A binder at this site has to grip helices whose exposed face is mostly charged and polar, with lysines and an arginine on one stretch, acidic side chains on another, and little hydrophobic surface between them. Burying such groups costs them their water, which the binder must repay with well-placed partners. The target was a DUF4351 domain-containing protein from Cyanophyceae, possibly just one domain of it, and the binder was an antibody Fv. All structures and binding effects here came from calculation, not experiment.

Target sequence: MSEIELALNLASQANMTIEEFEVIDRRGMILQDEKGRLAYAEQKGVNRLIMRLLKKRFGELPIEITSQIEDLSLENLERLGEDVLDFNSIDDLSSWLKGQ

Starting Fv: VH: QVQLVQSGAEVKKPGSSVKVSCKASGGSISTGTISWVRQAPGQGLEWMGWITPSLDSTNYAQKFQGRVIITADESSNTAYMELNSLKSEDTAVYYCAKLPRVKNPDGRSSYELRLDIWGQGTMVTVSS VL: DIVLTQTPLSLPVSLGDQASISCRSSQSLLQSDGNTYLHWYLQKPGQSPKLLIYKVSNRASGVPDRFSGSGSGTDFTLKISRVEAEDLGVYFCSQIDLYMPVTFGAGTKLELK

This is the structural model for those sequences.
């Protein structure tokens, strides 16, 4: 309930009173904290799904592969989820991770 | 230094379940894997499985597949091991142990593939 | 699963003796990354296992020089140059492979004659 509301407030920021600006400035700080929590939750959800897909395709993964997945940004993790459909072996996964 | 503190001893009847907790302090439960290892009286060590909390991903030893559930709760910094359908042969001390993940100079992280930090153990006795 | 076989299972000693414990694996422990994740733990009565030697020959922090590990492939040895009372207990070898199944040897009880 906060991120979209704060984004709309930022869009209108130029036409506001000093008091309104101070509220939006505090909401901007709150939005950054909320975005941080939401990004972590999204990453964990995508991590869970990706790990299930990879294990279904390739079985248990080597720890080196798992560690590389843990290091991925949310953006790259989402790309991995799209690209895994083209993989034929764990070697393809390994090569993909090295290219990141 | 990370420390692992486990829940207290339990006495259980056959057919019931037990859930042992493992709370981390001095570091996050999410920076590595948490393994569960048991030791029957006078016997050796037996690995049961582990969880990688950051990936919400588990790996169970074949012997325990279907009976063990390992979970982690990052908000309480605690891992759990639940063993179902208990039998007398499940009488053992249950340990949690951590496989640490460290950040290398190149910015990537890697596992130290050794169980370095151990909890104090939780005695679970299964008897009629 | 990889099987680790320890010998002897019981090792009676006098204080000051040299002690030697063998761990043999059912297959080579050399991993594709060039490492061998063979470790030794000491478990004293009533305590959890404590890491003693990691990756064949590296002493964990606080472990005295009298402990040394060696070996390669399938054959590994832990040596204690001069046994002290605090060294008594059960020694386990352990391995972790890159797919992370963990196995342990059955243990060697170091005890006074």
């Amino acid at each position: 309930m906060s991120e979209i509301e704060l984004a709309l407030n930022l869009a209108s920021q130029a036409n506001m009173t000093i008091e309104e600006f101070e509220v939006i400035d505090r909401r901007g700080m709150i939005l950054q904290d909320e975005k941080g929590r939401l990004a972590y939750a999204e990453q964990k959800g995508v991590n869970r799904l990706i790990m299930r897909l990879l294990k279904k395709r390739f079985g248990e993964l080597p720890i080196e592969i798992t560690s590389q997945i843990e290091d991925l940004s949310l953006e790259n993790l989402e790309r991995l989820g799209e690209d895994v459909l083209d993989f034929n072996s764990i070697d393809d996964l390994s090569s993909w991770l090295k290219g990141q | 230094q990370v420390q692992l503190v486990q829940s207290g001893a339990e006495v259980k009847k056959p057919g019931s379940s037990v859930k042992v907790s493992c709370k981390a302090s001095g570091g996050s439960i999410s920076t590595g894997t948490i393994s569960w290892v048991r030791q029957a009286p006078g016997q050796g060590l037996e690995w049961m499985g582990w969880i990688t909390p950051s990936l919400d991903s588990t790996n169970y030893a074949q012997k325990f597949q279907g009976r063990v559930i390992i979970t982690a709760d990052e908000s309480s910094n605690t891992a759990y091991m639940e063993l179902n359908s208990l039998k007398s042969e499940d009488t053992a001390v249950y340990y949690c142990a951590k496989l640490p993940r460290v950040k290398n100079p190149d910015g990537r992280s890697s596992y130290e593939l050794r169980l370095d930090i151990w909890g104090q153990g939780t005695m679970v006795t299964v008897s009629s | 699963d990889i099987v680790l076989t320890q010998t002897p299972l019981s090792l009676p000693v006098s204080l000051g003796d040299q002690a030697s414990i063998s761990c043999r694996s059912s297959q080579s422990l050399l991993q594709s990354d060039g490492n061998t994740y063979l470790h030794w733990y000491l478990q004293k009565p009533g305590q959890s296992p404590k890491l003693l030697i990691y990756k064949v020959s590296n002493r964990a922090s606080g472990v005295p020089d009298r402990f040394s590990g060696s070996g390669s492939g399938t054959d590994f040895t832990l040596k204690i140059s001069r046994v002290e009372a605090e060294d008594l207990g059960v020694y386990f070898c352990s391995q972790i492979d890159l797919y992370m199944p963990v196995t342990f040897g059955a243990g060697t009880k170091l005890e006074l004659k």

Numbering runs sequentially along each chain, rather than by an antibody convention. Binder residues are marked heavy or light, and the others belong to the target. Each design was made from the best one so far, the parent, and compared with it.

The first design combined heavy R108E in CDR-H3 with light Y99L in CDR-L3. The arginine had only grazed target Q68, D71 and Q100, while the tyrosine lay against the target loop of E60, L61 and P62. Predicted affinity was much lower, and no reliable pose emerged. A glutamate near D71 may have been repelled, and leucine may have covered the loop less well, but the two effects could not be separated.

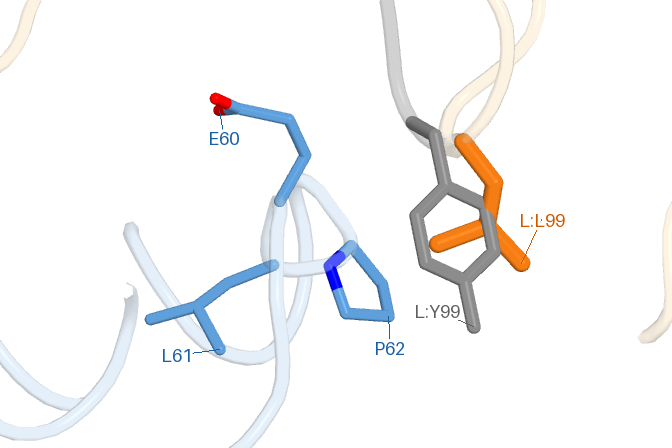
Light Y99L laid onto the parent's pose beside target E60, L61 and P62, with the old side chain gray, the new one orange and target residues blue. Dashes in these pictures mark polar contacts in a single prediction; some don't hold up in repeat predictions, and the text doesn't count them.

Heavy D56G removed a CDR-H2 aspartate that rested against target R48 and formed a salt bridge with it. This design had far lower predicted affinity and could not be placed with confidence. Glycine offers the arginine neither charge nor surface, and it may also have loosened the loop.

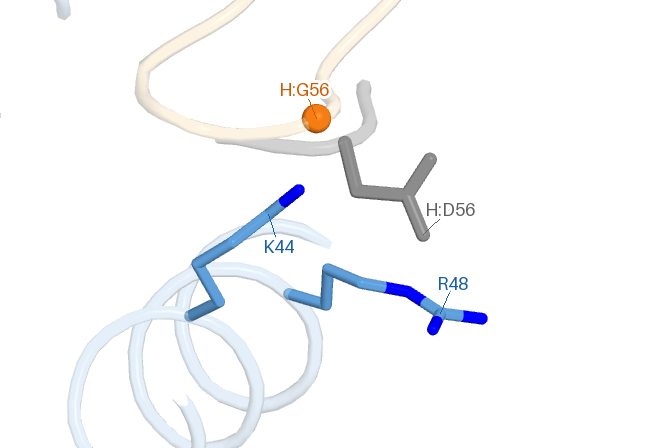
Heavy D56G, with target K44 and R48.

The flanking CDR-H2 residues were changed together in heavy L55G and S57A. The leucine had packed against target N47, M51 and E70, and the serine had touched M51 and hydrogen-bonded to K55. Predicted affinity came out lower. Neither new residue held a steady contact, and the pose shifted. Heavy S109 gained a hydrogen bond to D71, but heavy S54 lost its bonds to N47 and E70, and heavy D56 its salt bridge. Together, the two larger side chains probably helped seat the loop.

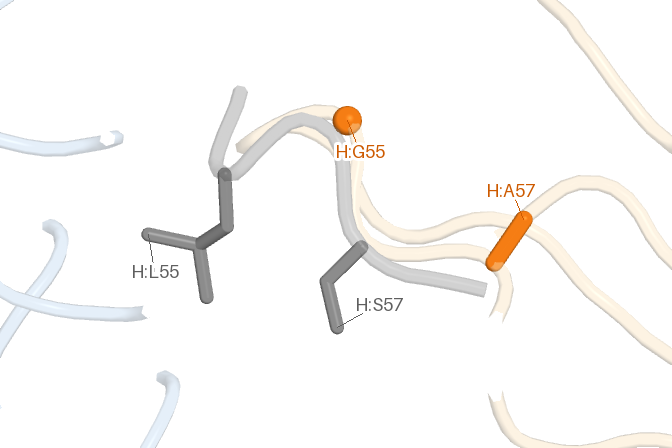
Heavy L55G and S57A, with the old binder laid onto the new pose and no target residue close enough to be drawn.

Heavy R108L, made alone, put a hydrophobic side chain in place of the CDR-H3 arginine that skimmed target Q68, D71 and Q100. The result was a much lower predicted affinity, with no dependable pose. Such light contacts hardly explain the loss, though a positive charge near the acidic D71 may have mattered even without a steady salt bridge.

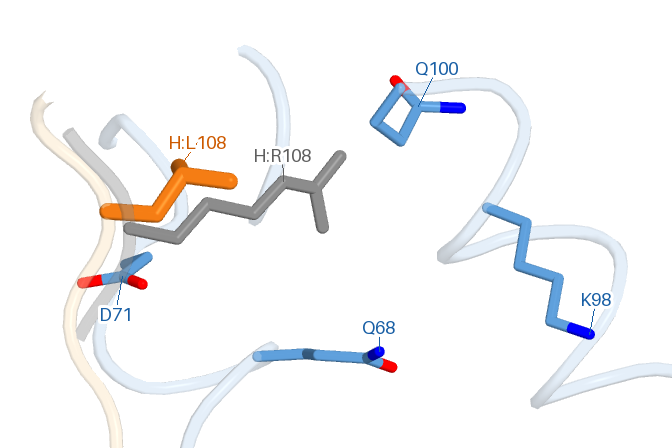
Heavy R108L, with target Q68, D71, K98 and Q100.

Heavy T52I in CDR-H2 was paired with light D33N in CDR-L1. The threonine had just brushed target E70, and the aspartate had no lasting contact. Predicted affinity was higher, and both changes were carried into the new parent. Light N33 now packed against E64 and hydrogen-bonded to it, while heavy I52 lightly touched I63 and T66. The backbone bonds from heavy P53 to K44 and heavy S54 to N47 were lost, as was the packing of heavy S57 on M51. Replacing an acid with an amide beside a glutamate plausibly turned repulsion into attraction, although neither change was tested alone.

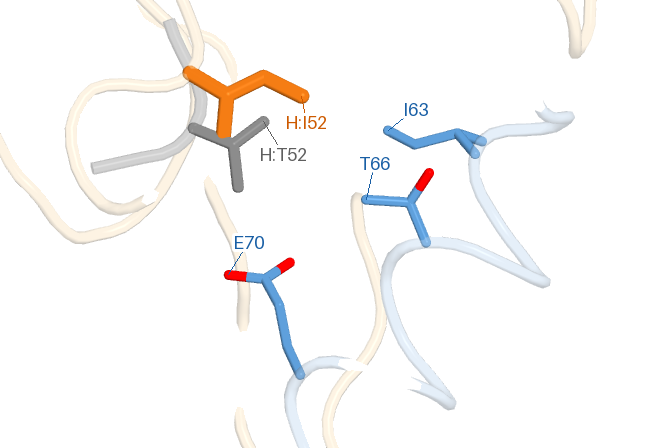
Heavy T52I, with target I63, T66 and E70.

Heavy Y111S shortened a CDR-H3 tyrosine that lay across target I63, S67 and E70 and hydrogen-bonded to E70. For this design, predicted affinity was far lower. The serine still touched I63 and made a backbone bond to S67, but no longer reached E70. CDR-H2 picked up contacts, whereas heavy R101 and S109 each lost a bond to S67 and light M100 left I63. The ring seems to have supported its neighbours as well as covering the helix.

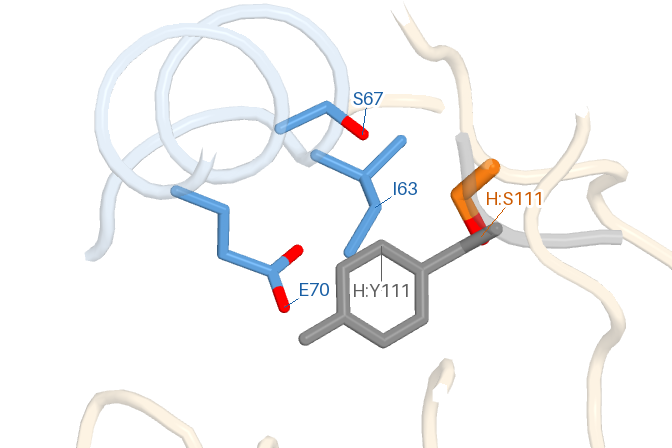
Heavy Y111S, with target I63, S67 and E70.

Heavy R108K exchanged one basic side chain for another at the CDR-H3 position that now grazed target D71 and Q100. Predicted affinity was essentially unchanged, so the parent stayed. The lysine made only a glancing contact with D71. Set beside the leucine result, this suggested that positive charge mattered here more than arginine's particular shape.

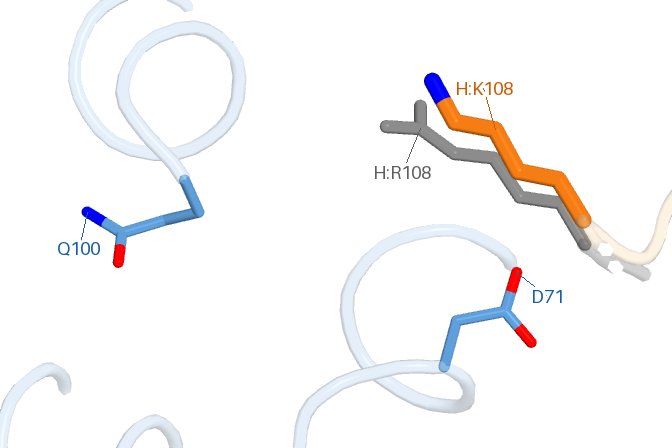
Heavy R108K, with target D71 and Q100.

Heavy S109T in CDR-H3 came with light Y99V in CDR-L3. The serine had bonded through its backbone to target S67 and D71, and the tyrosine had covered E60, L61 and P62. The pair gave lower predicted affinity. Threonine kept the backbone bonds, added side-chain bonds to both partners and packed on D71, but valine did not reach L61. Heavy R101 also lost a bond to S67, and light M100 its contact with I63. Poorer coverage of the target loop may have outweighed the gains, though the threonine could have contributed by disturbing its neighbours.

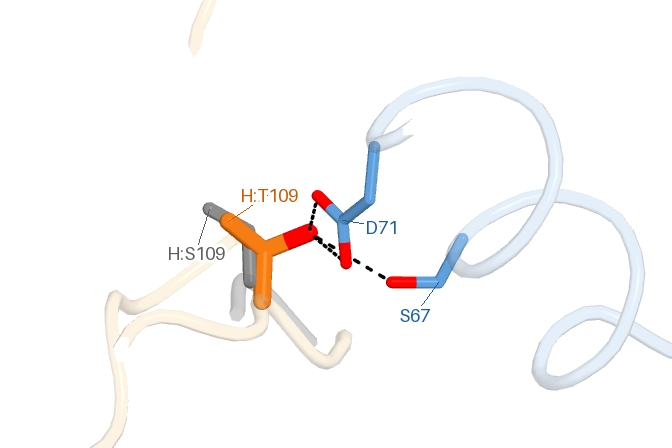
Heavy S109T, with target S67 and D71.

Light L98Y enlarged a CDR-L3 residue whose contact was a backbone-to-backbone hydrogen bond with target I63. Here predicted affinity was lower than the parent's. The tyrosine preserved that bond, packed against P62, I63 and E64, and hydrogen-bonded to E64, while heavy E74 gained packing on Y40. Light N33, however, no longer packed on E64. The ring may have competed with it for the glutamate, but the contacts alone did not account for the outcome.

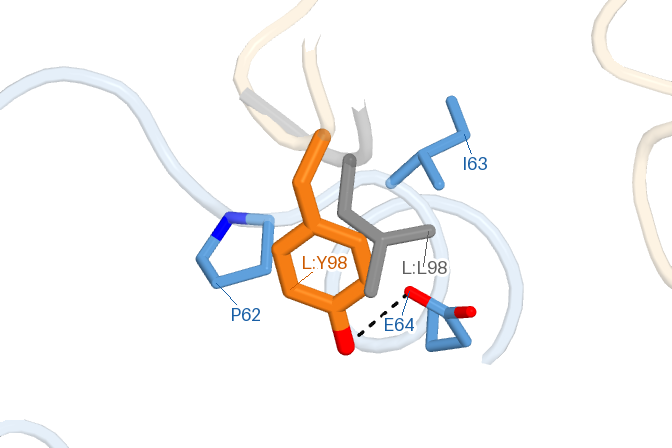
Light L98Y, with target P62, I63 and E64.

Heavy R101N replaced a CDR-H3 arginine that hydrogen-bonded to the backbone and side chain of target S67, packed on E70, and formed salt bridges with E70 and D71. Much lower predicted affinity followed, and the complex had no trustworthy pose. Asparagine is short and neutral, so it presumably could neither span these groups nor offset their charge.

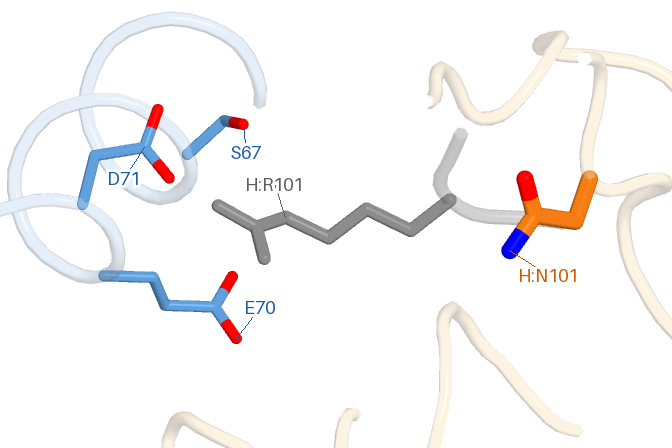
Heavy R101N laid onto the parent's pose, with target S67, E70 and D71.

Heavy R108K returned alongside heavy Y111K, both in CDR-H3. The arginine had been at the fringe of target D71 and Q100, and the tyrosine had covered I63, S67 and E70 while bonding to E70. Predicted affinity ended up far lower. Heavy K108 grazed D71, and heavy K111 packed only on I63, forming no salt bridge with E70. Despite added CDR-H2 contacts, heavy S109 lost its bond to S67 and light N33 its packing on E64. Since heavy R108K alone had been neutral, the likely cause was the exchange of a rigid ring for a flexible chain.

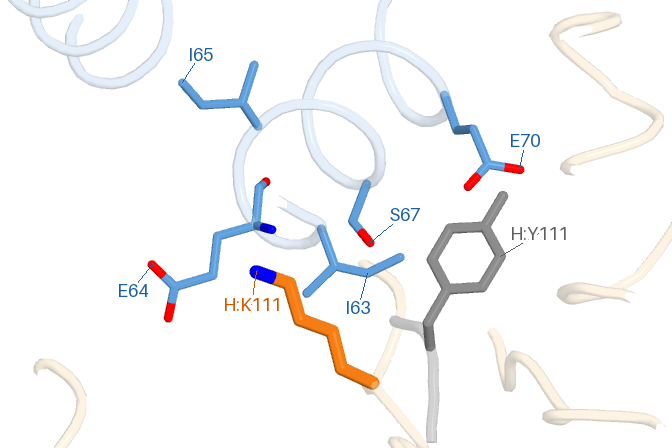
Heavy Y111K, with target I63, E64, I65, S67 and E70.

Heavy D56R reversed the charge of the CDR-H2 aspartate, which in this parent packed against target R48 without a steady salt bridge. The design showed much lower predicted affinity and no convincing pose. Facing arginines would be expected to repel, and together with the glycine result this pointed to a preference for a small acidic side chain.

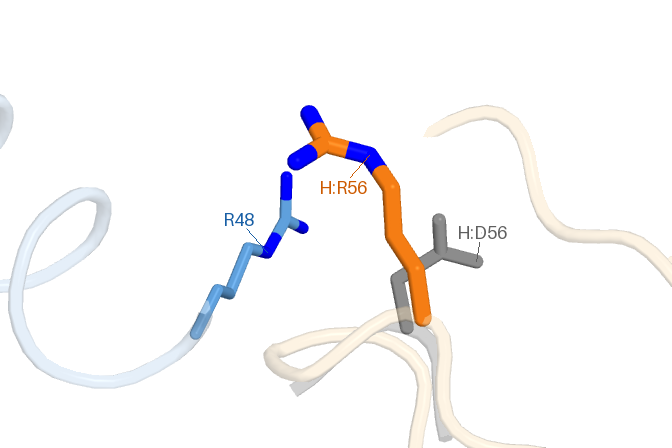
Heavy D56R laid onto the parent's pose, with target R48.

Heavy Y111N put an amide in place of the CDR-H3 ring that spanned target I63, S67 and E70 and bonded to E70. Predicted affinity was lower, though by less than with serine or lysine. Asparagine touched I63, made a backbone bond to S67 and retained a hydrogen bond to E70. CDR-H2 again gained contacts, but heavy R101 and S109 lost bonds to S67, and heavy E74 its salt bridge with K44. Keeping the E70 bond probably softened the loss without making up for the ring's packing.

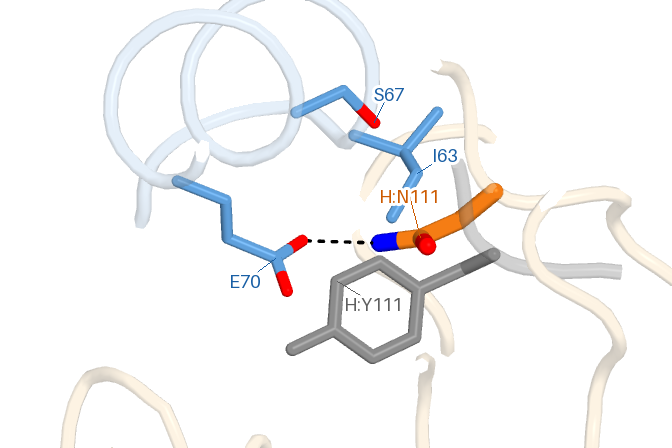
Heavy Y111N, with target I63, S67 and E70.

Heavy S54N lengthened a CDR-H2 residue that hydrogen-bonded to target E70. With this change predicted affinity was higher, and the design became the parent. Asparagine kept the E70 bond and added one from its backbone to R48. The longer side chain may have let the loop settle where it could engage both the acidic and basic stretches.

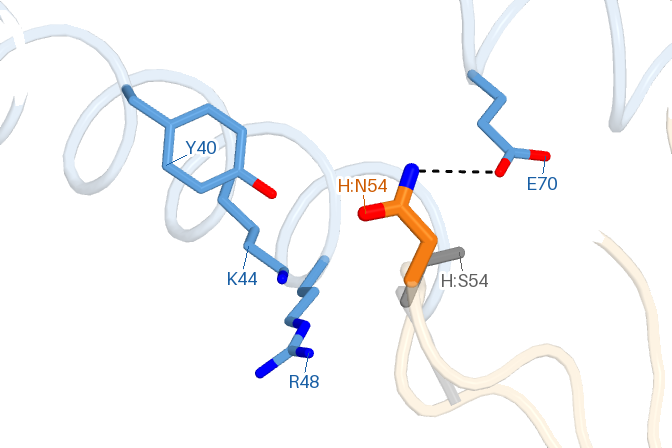
Heavy S54N, with target Y40, K44, R48 and E70.

Light P101R altered a CDR-L3 proline that had no steady contact with the target. Predicted affinity was higher, and the change was kept. The arginine made no steady contact either. Elsewhere, heavy E74 gained a salt bridge with R48, heavy N59 traded packing on E60 for a hydrogen bond, and light N33 lost its packing on E64. The effect was presumably indirect, perhaps through loop shape or long-range attraction to the target's acids.

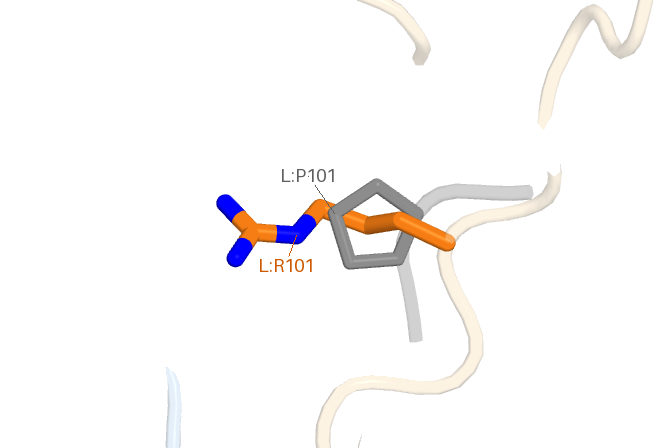
Light P101R, with no target residue close enough to be drawn.

That design was the best overall, carrying heavy T52I and S54N with light D33N and P101R. Its predicted affinity was much higher than that of the starting Fv, and its interface was modelled with confidence.

Final Fv: VH: QVQLVQSGAEVKKPGSSVKVSCKASGGSISTGTISWVRQAPGQGLEWMGWIIPNLDSTNYAQKFQGRVIITADESSNTAYMELNSLKSEDTAVYYCAKLPRVKNPDGRSSYELRLDIWGQGTMVTVSS VL: DIVLTQTPLSLPVSLGDQASISCRSSQSLLQSNGNTYLHWYLQKPGQSPKLLIYKVSNRASGVPDRFSGSGSGTDFTLKISRVEAEDLGVYFCSQIDLYMRVTFGAGTKLELK

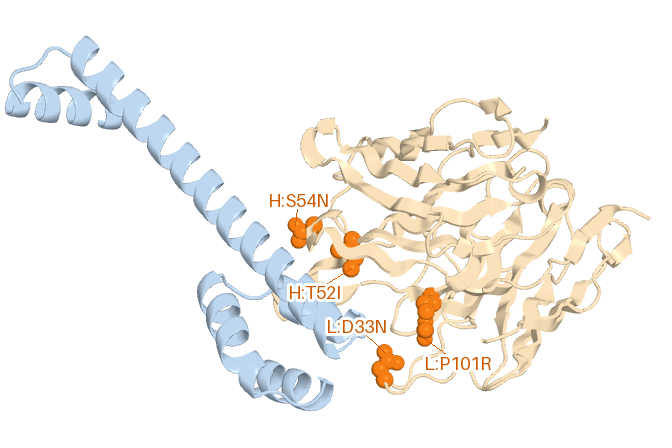
The final complex, with the target pale blue, the binder pale orange and the side chains that differ from the start as orange spheres.

For this target, the predictions favored matching each charged patch while keeping the hydrophobic surface covered. Around target S67, E70 and D71, that meant a long cation at heavy 101, tyrosine at heavy 111 reaching across to I63, and arginine or lysine at heavy 108. On the basic side, it meant aspartate at heavy 56 against R48, with the framework's heavy E74 pairing with K44 and R48. Asparagine suited heavy 54, between R48 and E70, while heavy L55 covered M51 and heavy S57 bonded to K55.

In the light chain, the favored design had tyrosine at 99 over the target's E60 to P62 loop, leucine at 98 bonding through its backbone to I63, and arginine at 101 without direct contact. It also had a neutral amide at light 33 beside E64, which arrived together with isoleucine at heavy 52. The predictions argued against placing like charges face to face, trimming the side chains that carried the interface, and adding bulk at light 98, where extra contacts did not bring higher predicted affinity.